Mutating a minibinder against a Roadblock/LAMTOR2 domain protein

The target is a Roadblock/LAMTOR2 domain-containing protein from Acidobacteriota.

Target sequence: MFRKVLHDILQRTNGCLGVLIMGFDGIPVEEVWSEGMPDPDLEITVAECSSLVVAASRANRGGKLGRLTEMTISGENKAFIVRLMSQDYFIAMILRSEGSFGRGRYELTRAGLILQPEFAQQ

Starting binder sequence: MKTIKQLKAEAEKLLKQLDAAAKEHSETGDKDVQRKANLIIRDLAVVFLELAQVDDDPSLVNMLAAKKDQLLKKYNFYLEIIITIIPPNN

Co-folded model of the target and the binder:
Amino acid sequence: MFRKVLHDILQRTNGCLGVLIMGFDGIPVEEVWSEGMPDPDLEITVAECSSLVVAASRANRGGKLGRLTEMTISGENKAFIVRLMSQDYFIAMILRSEGSFGRGRYELTRAGLILQPEFAQQ
Amino acid sequence: MKTIKQLKAEAEKLLKQLDAAAKEHSETGDKDVQRKANLIIRDLAVVFLELAQVDDDPSLVNMLAAKKDQLLKKYNFYLEIIITIIPPNN
Repeated sequence: MFRKVLHDILQRTNGCLGVLIMGFDGIPVEEVWSEGMPDPDLEITVAECSSLVVAASRANRGGKLGRLTEMTISGENKAFIVRLMSQDYFIAMILRSEGSFGRGRYELTRAGLILQPEFAQQ
Repeated sequence: MKTIKQLKAEAEKLLKQLDAAAKEHSETGDKDVQRKANLIIRDLAVVFLELAQVDDDPSLVNMLAAKKDQLLKKYNFYLEIIITIIPPNN
């Protein structure tokens, strides 16, 4: 189920290199990649960006400013787009810088709404 | 819990480190130095978020963020981090 949802996002989003569901413990629930597997640089990028998502969520604890819902980390060549689904899980996309950011954000928001009940029940 | 003074000091330390790393990257193109600069920018984003939690006046965080942006522009270094927070409904 999760794999099919992620695969469809990958196919619908121009420039998408991968889509994944991550726990805040750093353990991926599911991941799909355009080349079947991430190269080592993509693996490092995912780890470093995921670490930032966790750190930012912790820094925003207490809720004074509101709910952290999205993050975007954009370098020269690639972007990491994140949608938080719960306190324990997020869905993310790695996108080439020339890829469709608007479509990517839309797809992650849509997928988060579909998948969120699955994570609240589990 | 960190104070405004402690968070300001942390940010200023990170800005000095960013200046040095971004300069070195501009001179060498070294990917390991680029990674170091990226990590400093990410640490700054966390400090700015922490500062926004404790300081109701945005003047300090805005000034520190402007210094970061000036350094990145000075050395033509690109990394953008956007954090979206939906405020409470009152």

All structures and binding effects here are computed rather than measured.

1. How does R35K/R42K/L79V look for binding, compared with the starting design? Prediction: Very poor; binding deteriorates sharply. R35 and R42, on the binder's second helix, both form salt bridges with target E48, and R42 also meets target L52, while loop residue L79 only grazes the target. The variant has no reliable bound pose. Lysine keeps the charge, so charge alone seems insufficient, though L79V may share the blame. The starting design stays.

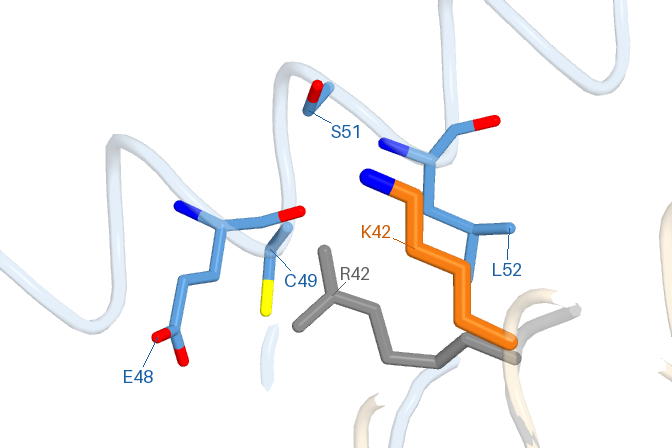
R42K is overlaid on the earlier pose near target E48, C49 and L52, with the old side chain gray, the new one orange and target residues blue. Dashes in these pictures mark polar contacts in a single prediction; the text counts only contacts that most of the models share.

2. Does L49Y/A52G push affinity up or down? Prediction: Far down. On the binder's second helix, L49 rests against target A56 and A59, and A52 lightly brushes target K64 and L65. Tyrosine may be too bulky for this close fit against alanines, and glycine may loosen the helix, but the variant cannot be placed with confidence. Neither mutation is kept.

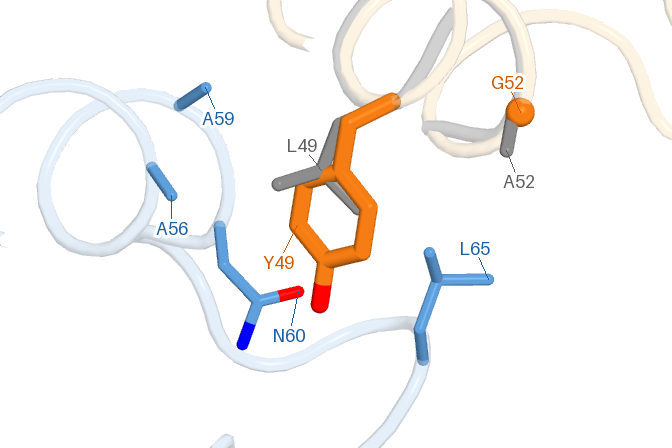
L49Y/A52G is overlaid on the earlier pose beside target A56, A59, N60 and L65.

3. What is expected of V46I/I85V relative to the best design so far? Prediction: Likely impaired binding. In the binder's helix, I46 keeps valine's contact with target A55 and adds L52 and A56. In its strand, the shorter V85 holds target L65, R67 and L68 but loses G66. Packing also disappears between binder R42 and target E48, and between binder Y78 and target E76. These losses may outweigh the gains, and the variant is dropped.

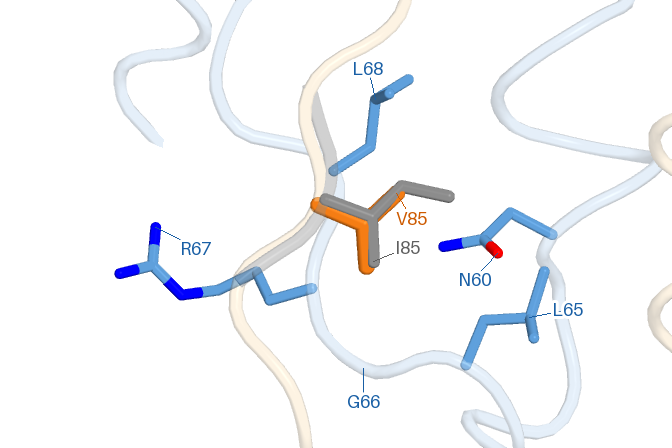
I85V is shown with target N60 and L65 through L68.

4. Does E50H/A52V raise, lower or preserve binding? Prediction: Lowers it greatly. Both helix positions start with only glancing contact. In the variant, H50 settles against target A59 and V52 against target L65, while binder R42 stops packing against target E48. These modest changes do not explain so large a drop. The starting design remains the best so far.

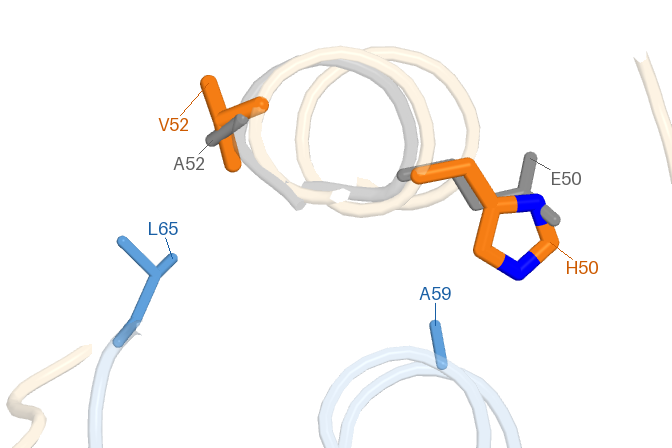
E50H/A52V is shown with target A59 and L65.

5. How does binding look with D55N/E80I/I85Q? Prediction: Poor; it deteriorates severely. Binder loop residue D55 scarcely reaches target K64. In the binder's strand, E80 pairs its backbone with target S74, and I85 nestles against target L65 through L68. No dependable pose emerges for the variant, which is set aside. Placing polar glutamine beside two target leucines is one plausible cause.

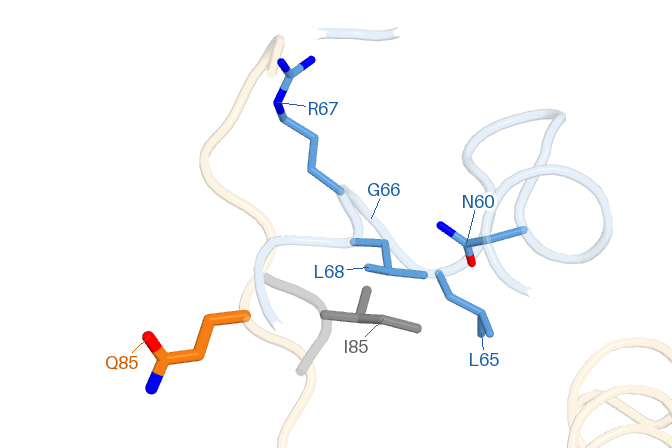
I85Q is overlaid on the earlier pose near target N60 and L65 through L68.

6. Which way does E80T/T84K/I85F move affinity? Prediction: Steeply down. The binder's strand keeps its backbone hydrogen bonds to target S74, T69 and E70, but K84 brings a positive charge close to target R105. F85 retains isoleucine's partners and adds target N60, while binder L49 and Q53 lose their packing against target A59 and L65, respectively. Charge repulsion and crowding by the ring could both contribute. None of the mutations is kept.

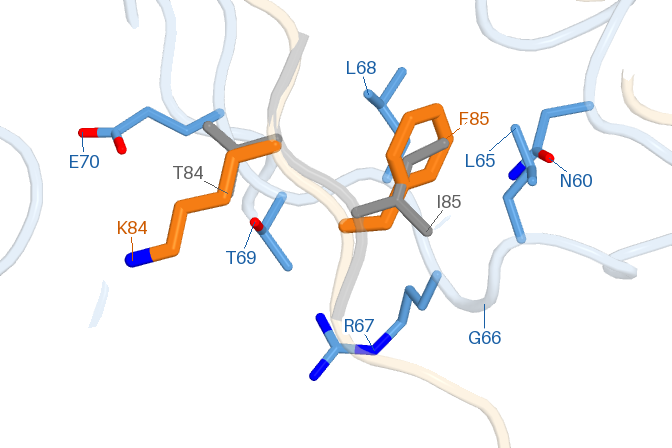
T84K/I85F is shown with target N60 and L65 through E70.

7. How should R35M/L49Y/L79A compare with the best design so far? Prediction: Binding is likely much impaired. Methionine cannot make the salt bridge from binder R35 to target E48, tyrosine again replaces the leucine facing target A56 and A59, and alanine shortens a loop residue that hardly reaches the target. The variant lacks a credible pose and is discarded. L49Y now appears in two large setbacks, though never alone.

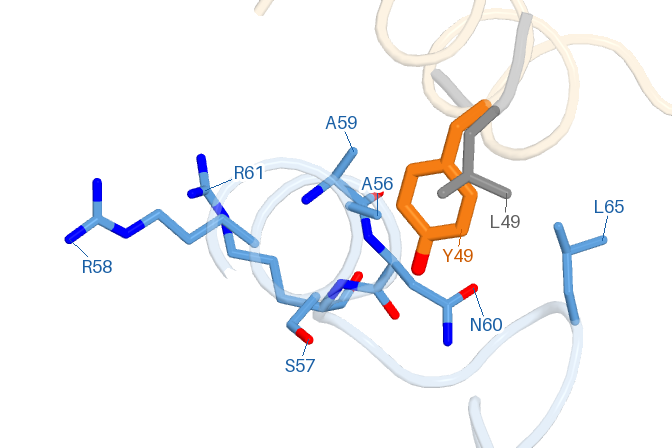
L49Y is overlaid on the earlier pose among target A56 through R61 and L65.

8. Is binding raised, lowered or preserved by R35P/A52Q/I82L? Prediction: Lowered substantially. Proline gives up the salt bridge from binder R35 to target E48 and may distort the helix, while Q52 adds bulk near target L65. Binder I82 bonds to target T72 through its backbone, which leucine could also do. With the variant's placement uncertain, these effects cannot be separated, and the starting design stays.

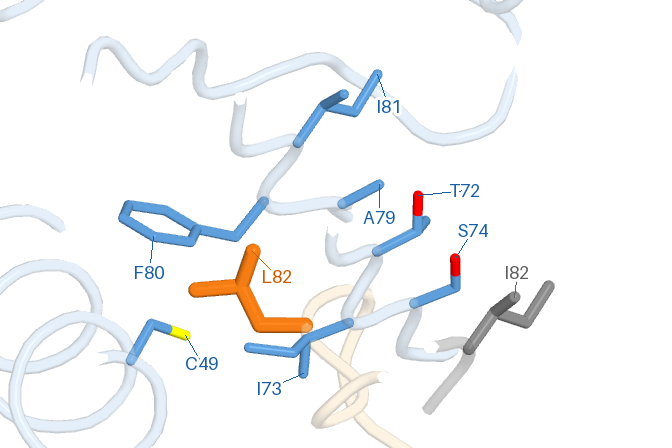
I82L is overlaid on the earlier pose near target T72, I73 and S74.

9. How does I82K/T84N look for binding? Prediction: Promising; binding improves. Both strand positions keep their backbone hydrogen bonds, K82 with target T72 and N84 with target T69 and E70. N84 adds a hydrogen bond to target E70, suggesting that a neutral amide suits this spot near both an acid and target R105. K82 gains no contact, but its contribution is not isolated. Although binder R42 loses its salt bridge to target E48, this becomes the best design so far, and both mutations carry forward.

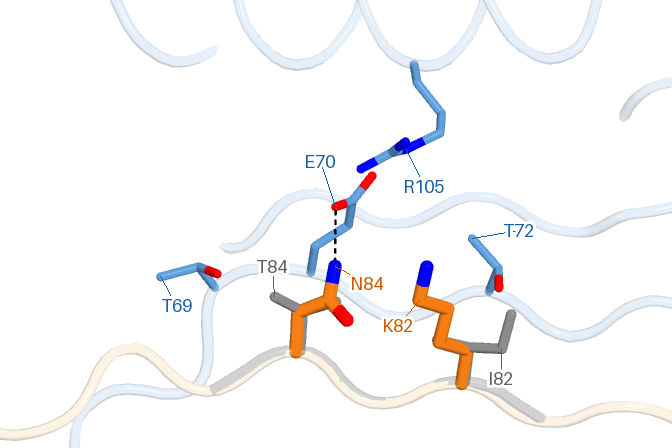
I82K/T84N is shown with target T69, E70, T72 and R105.

10. Does R42L/E80F/I81T send affinity up or down? Prediction: Down, by a wide margin. Before the change, binder R42 leans on target L52, E80 pairs with the backbone of target S74, and I81 sits against target L52 and I73. The variant has no trustworthy pose and is dropped. A smaller, polar threonine at 81 probably serves that hydrophobic patch poorly, though the other mutations may matter too.

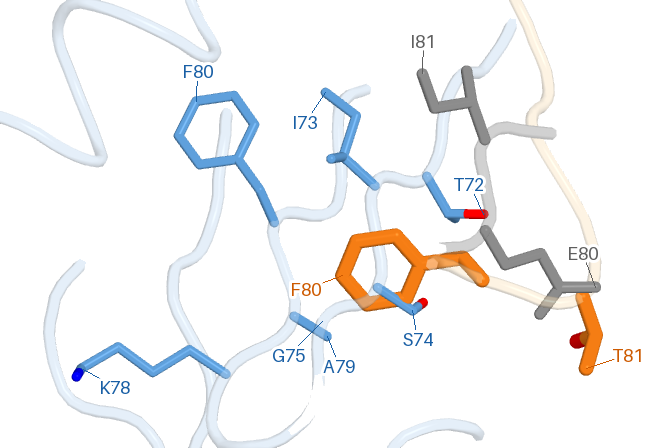
E80F/I81T is overlaid on the earlier pose beside target T72 through G75.

11. What is the expected outcome of R42I/Q53W/E80T against the best design so far? Prediction: Likely far weaker binding. Binder Q53, on the second helix, hydrogen-bonds to target N60 and K64 and touches G63 and L65. Bulky tryptophan probably cannot reproduce that network. Whether I42 still meets target L52, or T80 still pairs with target S74, is unclear without a reliable pose. The variant is not kept.

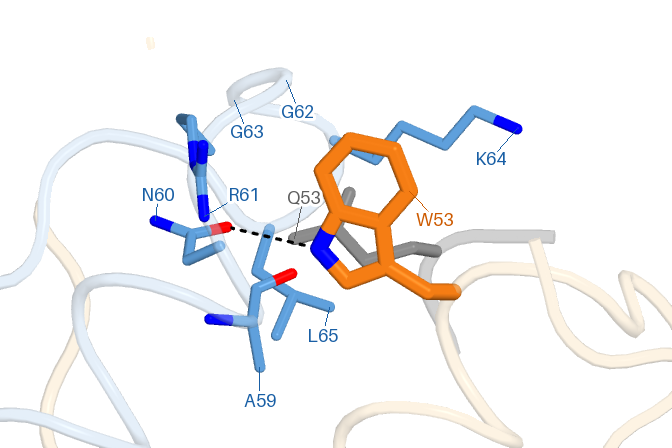
Q53W is shown with target A59 through L65.

12. Does A52E/K82E/I86Y strengthen, weaken or preserve binding? Prediction: Weakens it greatly. Binder A52 now lies against target L65, K82 pairs with target T72, and I86 pairs with target R67 while touching T69. The variant cannot be positioned reliably and is set aside. A charge beside the target's leucine, or another acid near its E70, may be unfavorable, as may the larger ring at 86.

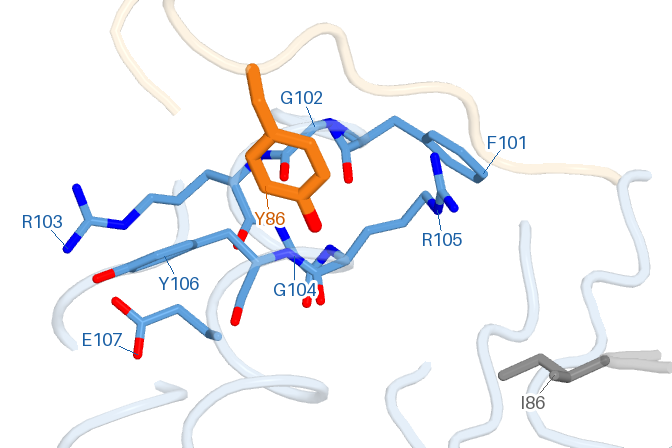
I86Y is overlaid on the earlier pose with target F101 through E107.

13. What is the outlook for binding with Y78F/P87V? Prediction: Poor; binding deteriorates markedly. These loop residues flank the binder's strand, with Y78 lying on target S74, G75 and E76, and P87 skimming target L65 and G66. Losing tyrosine's hydroxyl or proline's rigidity could matter, but there is no convincing pose to settle the cause. Both mutations are dropped.

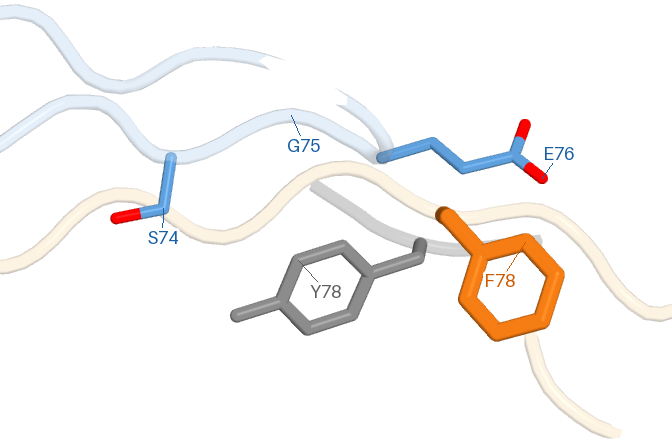
Y78F is shown with target S74, G75 and E76.

14. Is affinity pushed up or down by K82L/I85V? Prediction: Sharply down. Leucine replaces the binder lysine paired with target T72, and valine trims the side chain lying against target L65 through L68. The variant's bound arrangement is uncertain, and it is discarded. Both variants containing I85V lose ground, suggesting that isoleucine's extra carbon is useful, although each carries another mutation.

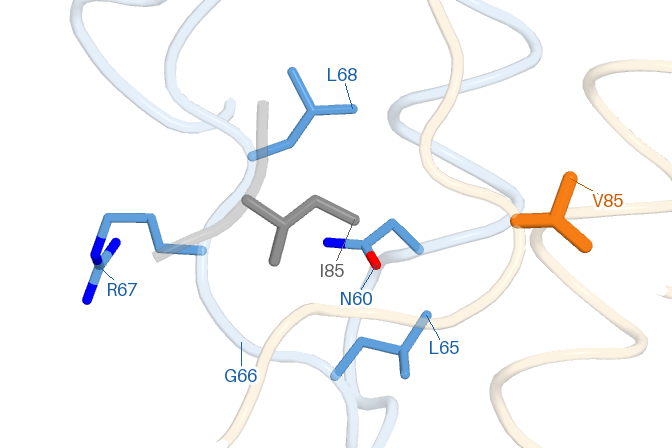
I85V is overlaid on the earlier pose near target N60 and L65 through L68.

15. How is R42M/N76G/L79F expected to fare against the best design so far? Prediction: Likely improved binding. Where binder R42 meets only target L52, M42 fits against E48, C49 and L52. In the binder's loop, F79 turns leucine's faint contact with target I73, S74 and G75 into steady packing. Position 76 has no lasting target contact before or after, and binder Q34 gains a hydrogen bond to target E76. Fuller nonpolar packing plausibly explains the gain, but no single mutation can take the credit. All three are kept.

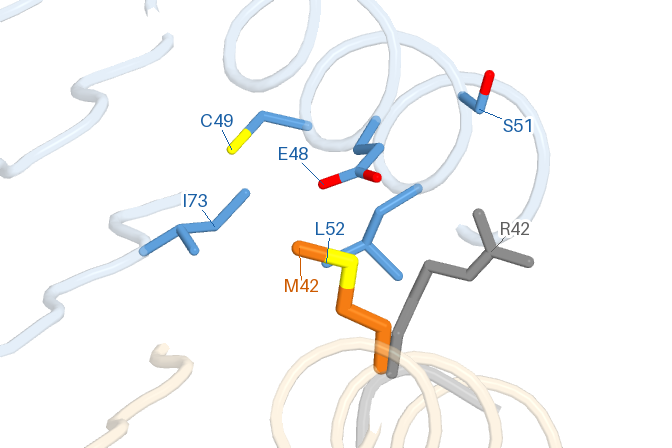
R42M is shown with target E48, C49, S51, L52 and I73.

16. Does L49G/E50D/I83A raise, lower or preserve binding to the target? Prediction: Lowers it drastically. Binder L49 covers target A56, E50 just reaches target A59, and I83 rests on target L68 and M71. Glycine and alanine strip hydrophobic bulk from the helix and strand together, a likely reason that no reliable pose is found. The variant is dropped.

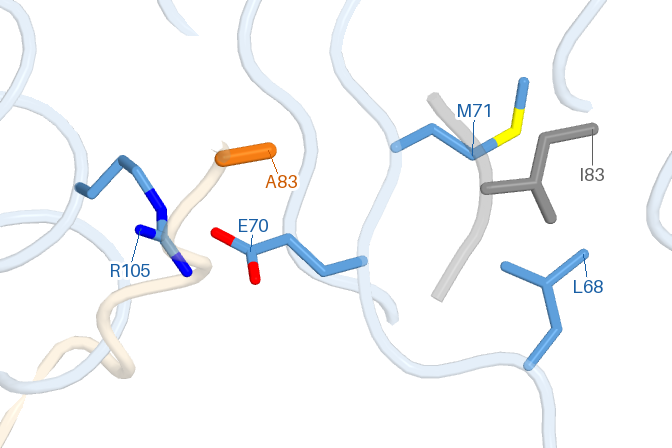
I83A is overlaid on the earlier pose near target L68, E70, M71 and R105.

The best design overall is variant 15, which carries R42M/N76G/L79F/I82K/T84N and is predicted to bind far better than the start, with a confidently modelled interface.

Final binder sequence: MKTIKQLKAEAEKLLKQLDAAAKEHSETGDKDVQRKANLIIMDLAVVFLELAQVDDDPSLVNMLAAKKDQLLKKYGFYFEIKINIIPPNN

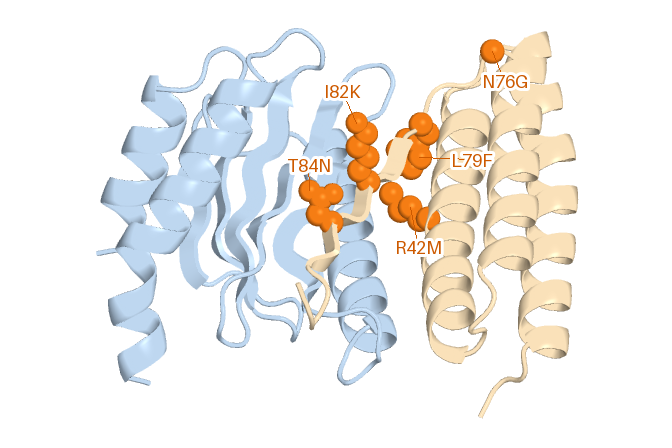
The final complex has the target in pale blue and the binder in pale orange, with side chains that differ from the start as orange spheres.

What does this target want from a binder? The predictions favor a strand, binder residues 80 to 86, that pairs its backbone with target R67 through S74. Its hydrophobic side chains are isoleucines: I81 against target L52 and I73, I83 against L68 and M71, and I85 against L65 through L68. Between them, polar K82 and N84 are favored as a pair, while aromatic Y78 and F79 cover the area around target S74 and G75.

On the binder's helix, the favored design lays nonpolar M42, V46, L49 and A52 against target L52, A55, A56 and L65. Polar contacts border them: binder K31, R35 and D56 form salt bridges with target D41, E48 and K64, and binder Q34 and Q53 hydrogen-bond to target E76 and N60.

The predictions argue against shrinking the isoleucines at 81, 83 and 85 or making them polar, placing large rings at 49, 53 or 85, giving up R35, putting glycine or proline in the helix, and bringing a positive charge near target R105. Because every variant combines mutations, these preferences for single positions remain inferences.